# Designing a minibinder for a SnoaL-like protein

The target is a SnoaL-like domain-containing protein from Actinomycetes.

Target sequence: MTPAVPPTEPAEPSIAPPAVSPAVSPAATPAGTLTAEDRGLLADLVARYALFADNQDIAALARLFTDDGVLVLPEPPKTLGPALTHTGHDEILRAMSSLERIPVTFHALVGQVFDAGPEPLTATGTVACAAHHLTARAGEPSDLVWHLRYRDRYRREGGTWRIAHRAIQIDWIETRPVRRWREQDA

Starting binder: MKLTKKQAESLITDVEVMMRILPVEKTEDMLRYELSDGSTVIFYYEDGEYYVETNDEEIEEFLEWLL

Modelled complex:
């Protein structure tokens, strides 16, 4: 194909900057893209949060956040969306320590989406989770489930991705009977 | 609201698990929980019976749903 037509005509009438150009959208998209390596590291990061919560390693969970990291918890039953803000490792550790009283938890990750953030070395994520809380109700085991989404912002610091901001939106809560759990096996 | 012993044990657990909170006050016969808006849930034992009270209609409906 030859450029017989001037390929760079600078003054194309009325078409070159269309009045409805999506490039001038007020919701600017990030300039960069996430590499496959970044996506793998972010997937590992959010999986570590679930693992440390389930292992009741709340100190390790808090260290997944940046030093100025923010965790916004819901306040069910009245507020299922983000409501209670905790800033920094100490506040996050204290807020998440309530998990230590729950015999078994299982944060089942259902899916995730990561996008490049608005600034260099940043990313956003949406992570779907079913957070199971197994309890012992007067000799009858029970499962209480938060079906939730994490709305995340991440920052890369010295080659390591950390959670800068995590907001939790509960979509619904259910309870169900449980017949057997690991502490009851001989 | 009057509870059986089994209901009281279950609701206390569900409140603490569901809301991820600890009681703000605890005595031999009473547990009190507070939400950030000042709403309360109070479990108490009196004259051989178990009770729960709340000052919030949404919380009351939720507790009834858990029963």

Every structure and binding outcome described here is computed rather than measured.

## Design 1: W65F

Problem: Does the W65F variant retain less affinity than the starting binder, our first template?

Solution: No, it is predicted to retain about the same. Trp65, in the binder's second helix, only grazes target Ile173, Glu174 and Thr175, and the smaller phenylalanine makes no lasting contact. Those light touches apparently matter little. The template stays.

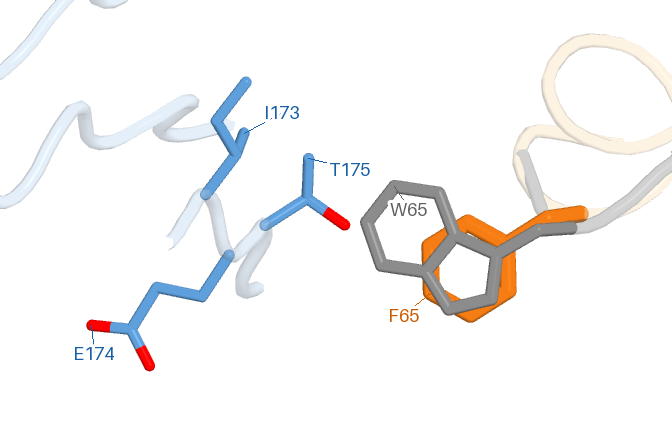
W65F near target Ile173, Glu174 and Thr175, with the old side chain gray, the new one orange and target residues blue. Only one of the repeated predictions is pictured each time, with dashes for its possible hydrogen bonds; a bond that most other predictions lack is treated as absent in the text.

## Design 2: T13N, L22F, L66K

Problem: Give a verdict on T13N, L22F and L66K together: tighter, looser or the same binding?

Solution: About the same, as modelled. In a binder loop, Phe22 adds target Ser98 to leucine's contact with Arg101. In the first helix, Asn13 loses threonine's hold on target Thr135. In the second, Lys66 hydrogen-bonds to target Thr175 but brings positive charge near Arg137. Gains and losses may cancel, and none of the edits is kept.

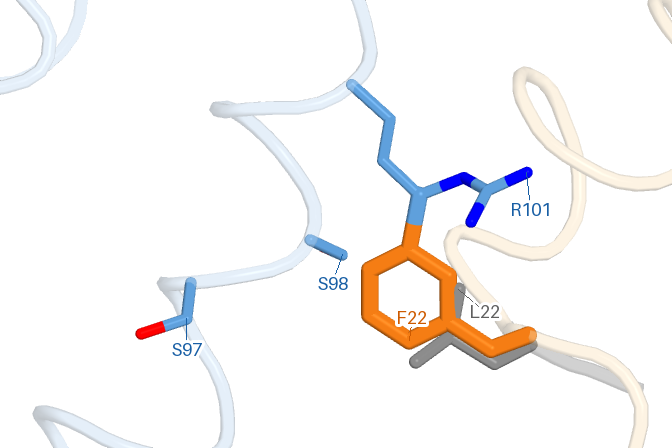
L22F beside target Ser97, Ser98 and Arg101.

## Design 3: K6H, M18Y, F62W

Problem: Evaluate K6H, M18Y and F62W: better binder, worse binder or equivalent?

Solution: A better binder, by prediction. In the first helix, Tyr18 keeps methionine's contacts with target Pro76, Leu144 and Ile173, adding Pro77 and a backbone hydrogen bond to Trp146. Binder Trp62 rests against target Pro77, as phenylalanine did, while His6 gives up lysine's contact with target Ala138 and salt bridge to Glu140. Aromatic rings stack well against proline, which may explain the gain, though no edit is isolated. This becomes the template.

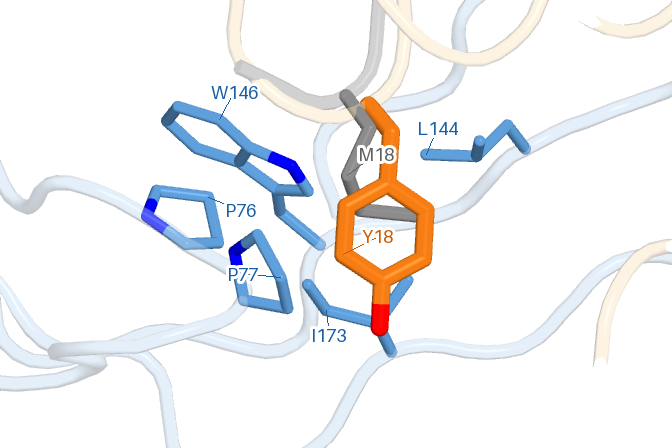
M18Y among target Pro76, Pro77, Leu144, Trp146 and Ile173.

## Design 4: V17T, L22G

Problem: Do V17T and L22G leave the design binding better or worse than the template?

Solution: Better, the prediction says. In the first helix, Thr17, similar to valine in shape, keeps target His133 and Leu144 and also meets Ile102. Gly22 largely lets go of target Ser98 and Arg101, while binder Pro23 settles against that arginine. Glycine's flexibility may help the loop fit, but either edit could be responsible. Both carry forward.

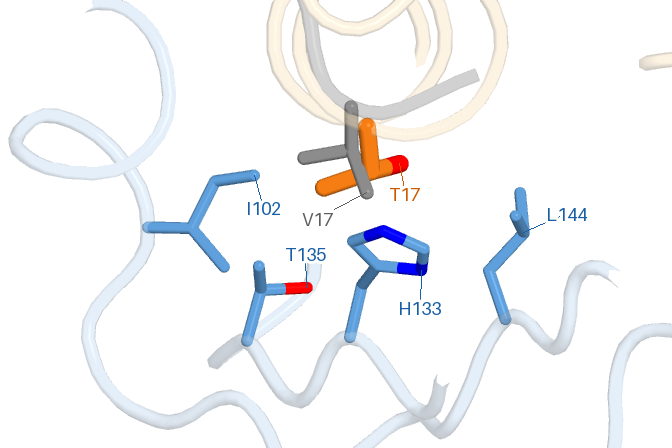
V17T beside target Ile102, His133, Thr135 and Leu144.

## Design 5: R20Q

Problem: Does R20Q reduce the binder's affinity?

Solution: Yes, predicted affinity decreases. The binder's loop residue Arg20 lies against target Leu99, Ile102, His133 and Trp146. Glutamine preserves its hydrogen bonds to target Ser98 and His133 but loses the packing with Leu99 and His133, and several neighboring contacts lapse too. Arginine's long reach probably matters. The template keeps it.

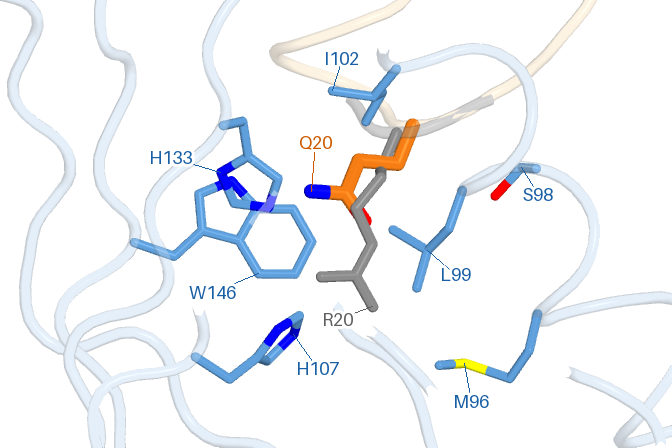
R20Q among target Ser98, Leu99, Ile102, His133 and Trp146.

## Design 6: K26E

Problem: How would you rate the effect of K26E on binding?

Solution: Most likely beneficial, as computed. Lys26, on the binder's first strand, has no stable partner on the target, whereas glutamate forms a salt bridge with target Arg101. Supplying the opposite charge is the likely reason for the gain. Glu26 joins the template.

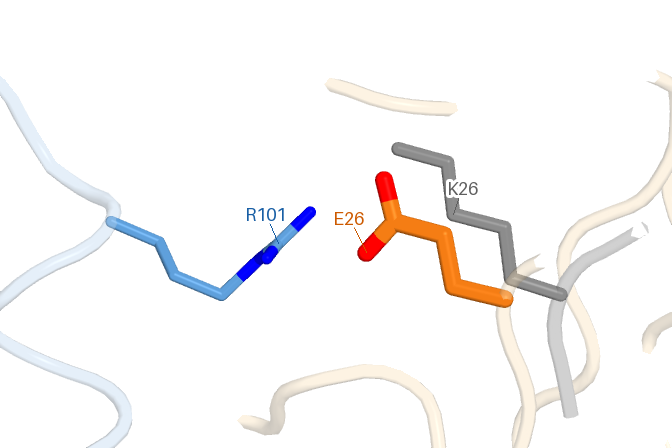
K26E beside target Arg101.

## Design 7: H6K, Y18L

Problem: Does the variant with H6K and Y18L retain less affinity than the template?

Solution: Yes, it is predicted to retain far less. Lys6 touches target Ala138, as His6 does in the current template. Leu18 loses target Pro76, and the bridge from binder Glu26 to target Arg101 is among the losses elsewhere. Leucine may be too short to replace the ring, although the edits are not separated. Both are dropped.

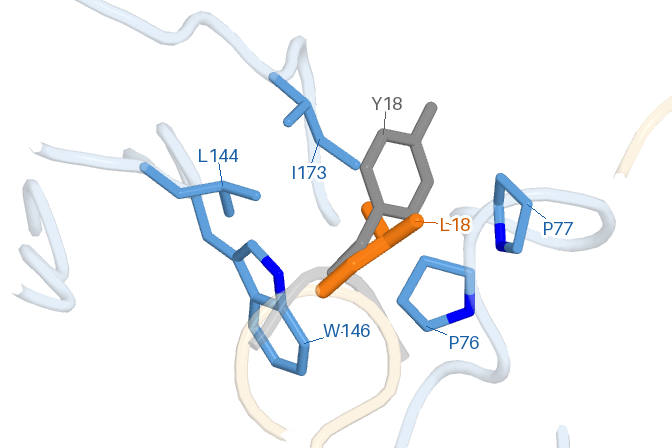
Y18L among target Pro76, Pro77, Leu144, Trp146 and Ile173.

## Design 8: H6F, R20Y, W62H

Problem: What is your verdict on H6F, R20Y and W62H: tighter, looser or the same?

Solution: Much looser, as modelled. Tyr20 reaches target Leu73 and Met96 but forfeits the hydrogen bonds to Ser98 and His133. Phe6 loses target Ala138, while His62 still meets target Pro77. Added hydrophobic contact may be a poor substitute for arginine's polar bonds, though all three edits could contribute. The template stands.

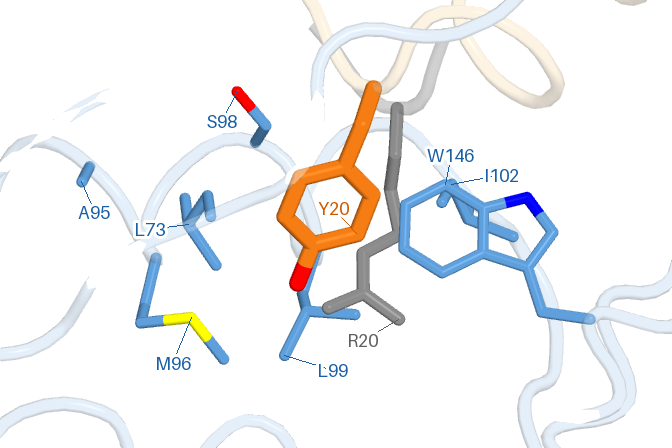
R20Y among target Leu73, Met96, Ser98, Leu99, Ile102 and Trp146.

## Design 9: D56Q

Problem: Does D56Q make a better, worse or equivalent binder?

Solution: A worse binder is predicted. Asp56, in a binder loop, forms a salt bridge with target Lys78, which neutral glutamine merely brushes. Binder Ser39 and Glu58 also lose that lysine, suggesting that the negative charge holds it in place for several partners. Asp56 stays.

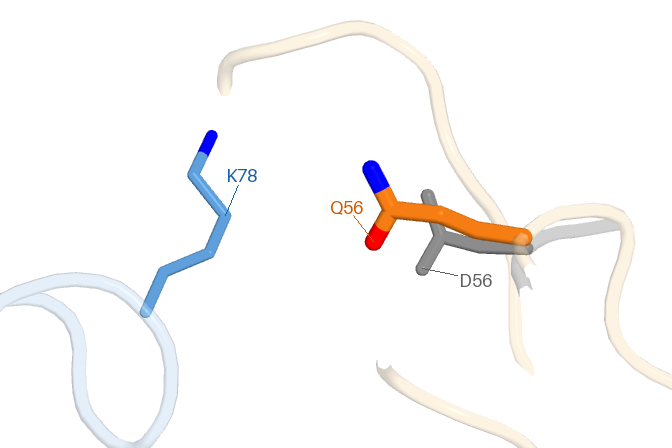
D56Q beside target Lys78.

## Design 10: R20F, W62Y

Problem: With R20F and W62Y, is binding better or worse than the template's?

Solution: Far worse, by prediction. Like tyrosine before it, Phe20 gains target Leu73 and Met96 while losing the hydrogen bonds to Ser98 and His133. This again suggests that a ring cannot do arginine's job, but Tyr62 also loses target Pro77 and may share the blame. Neither edit is kept.

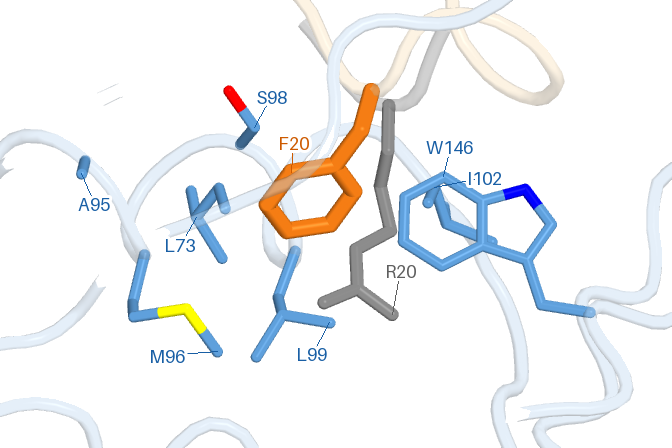
R20F among target Leu73, Met96, Ser98, Leu99, Ile102 and Trp146.

## Design 11: L35K

Problem: Does L35K lower affinity for the target?

Solution: Yes, computed affinity falls sharply. Leu35, on the binder's second strand, leans against target Glu75. Lysine hardly touches that glutamate and forms no salt bridge, despite its opposite charge. Binder Thr13 and Asp14 also lose target Arg137, so the hydrophobic leucine may help seat the whole binder. It remains in the template.

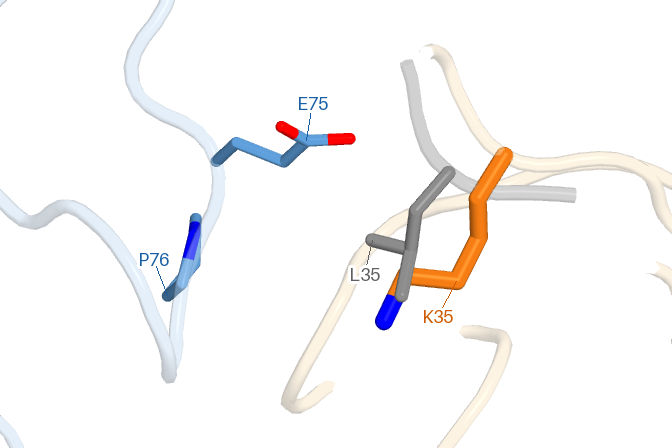
L35K near target Glu75 and Pro76.

## Design 12: M19F

Problem: How does M19F rate as a change to binding?

Solution: Most likely harmful, according to the prediction. At the end of the binder's first helix, both side chains contact target Pro77, but with phenylalanine, binder Ile59 loses that proline. The rigid ring may crowd a space that suits flexible methionine. Met19 is retained.

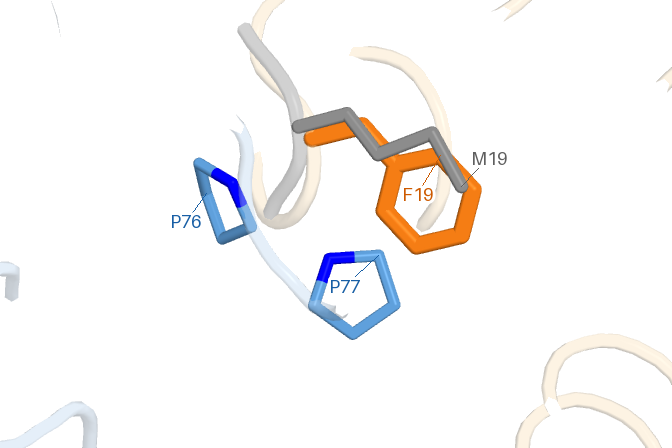
M19F beside target Pro76 and Pro77.

## Design 13: E16Y

Problem: Does the E16Y variant hold less affinity than the template?

Solution: No, its expected affinity is about equal. In the binder's first helix, Tyr16 trades glutamate's packing and salt bridge with target Arg101 for contact with the hydrophobic Ile102. The exchange appears even, and the template is unchanged.

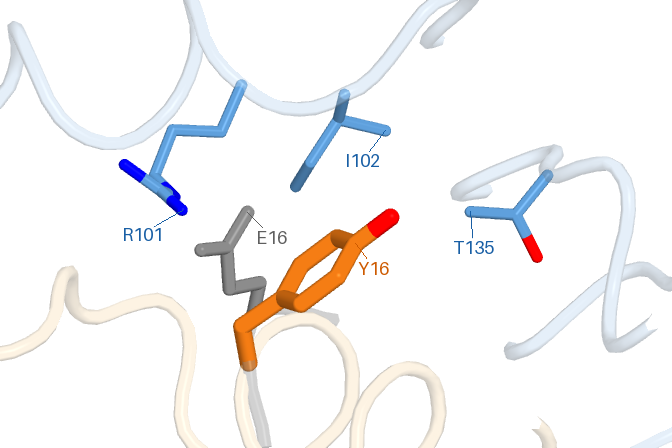
E16Y near target Arg101, Ile102 and Thr135.

## Design 14: T13I, D14W, S39W

Problem: Judge T13I, D14W and S39W together: tighter, looser or the same binding?

Solution: Looser, as computed. In the first helix, Ile13 exchanges target Arg137 for Ala136, and Trp14 gives up a salt bridge with that arginine to reach target Thr135, Leu144 and Thr175. On the third strand, Trp39 replaces serine's hydrogen bond to target Lys78 with packing. The added bulk seems not to repay the lost polar bonds. All three edits are dropped.

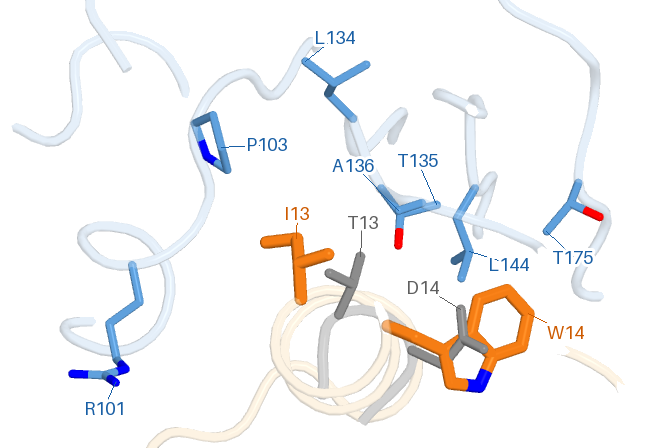
D14W and T13I near target Thr135, Ala136, Leu144 and Thr175.

## Design 15: Y18M, E58D

Problem: Assess Y18M with E58D: better binder, worse binder or equivalent?

Solution: A far worse binder is predicted. Met18 keeps the same target partners as tyrosine, so its contacts alone do not explain the drop. In the second helix, the shorter Asp58 scarcely reaches target Lys78, and other binder residues lose contacts with target Pro77, Arg137 and Ala138. Either edit could be responsible, and neither is kept.

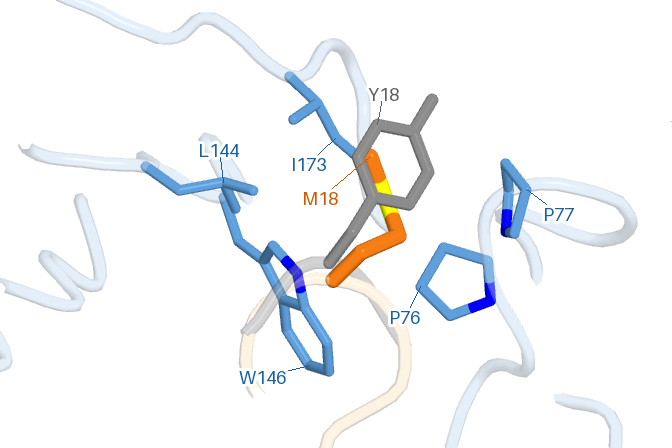
Y18M among target Pro76, Pro77, Leu144, Trp146 and Ile173.

## What this target wants from a binder

The best is design 6, which carries K6H, V17T, M18Y, L22G, K26E and F62W. It is predicted to bind far better than the starting binder, with a confidently modelled interface.

Final binder: MKLTKHQAESLITDVETYMRIGPVEETEDMLRYELSDGSTVIFYYEDGEYYVETNDEEIEEWLEWLL

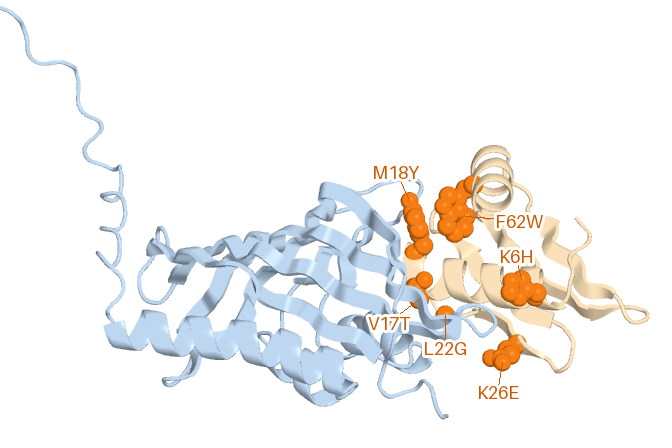
The final complex, with the target pale blue, the binder pale orange and side chains that differ from the start as orange spheres.

At the hydrophobic center, the predictions favor binder Arg20, which both lies against target Leu99, Ile102 and Trp146 and hydrogen-bonds to His133. Around target Pro76 and Pro77, they favor flexible Met19 and aromatic Tyr18 and Trp62 on the binder. Support for those two rings, as for small Thr17 and Gly22, comes only from combined edits.

Around that center, they favor acidic binder residues facing positive charges: Glu26 for target Arg101, Asp56 for target Lys78 and probably Asp14 for target Arg137. Beside target Glu75, they prefer hydrophobic Leu35.

The binder changes to avoid, by these predictions, are glutamine at 20 or 56, lysine at 35 and phenylalanine at 19. Combined edits also caution against aromatic rings at 20, removing the ring at 18 and trading polar partners for bulk at 14 and 39.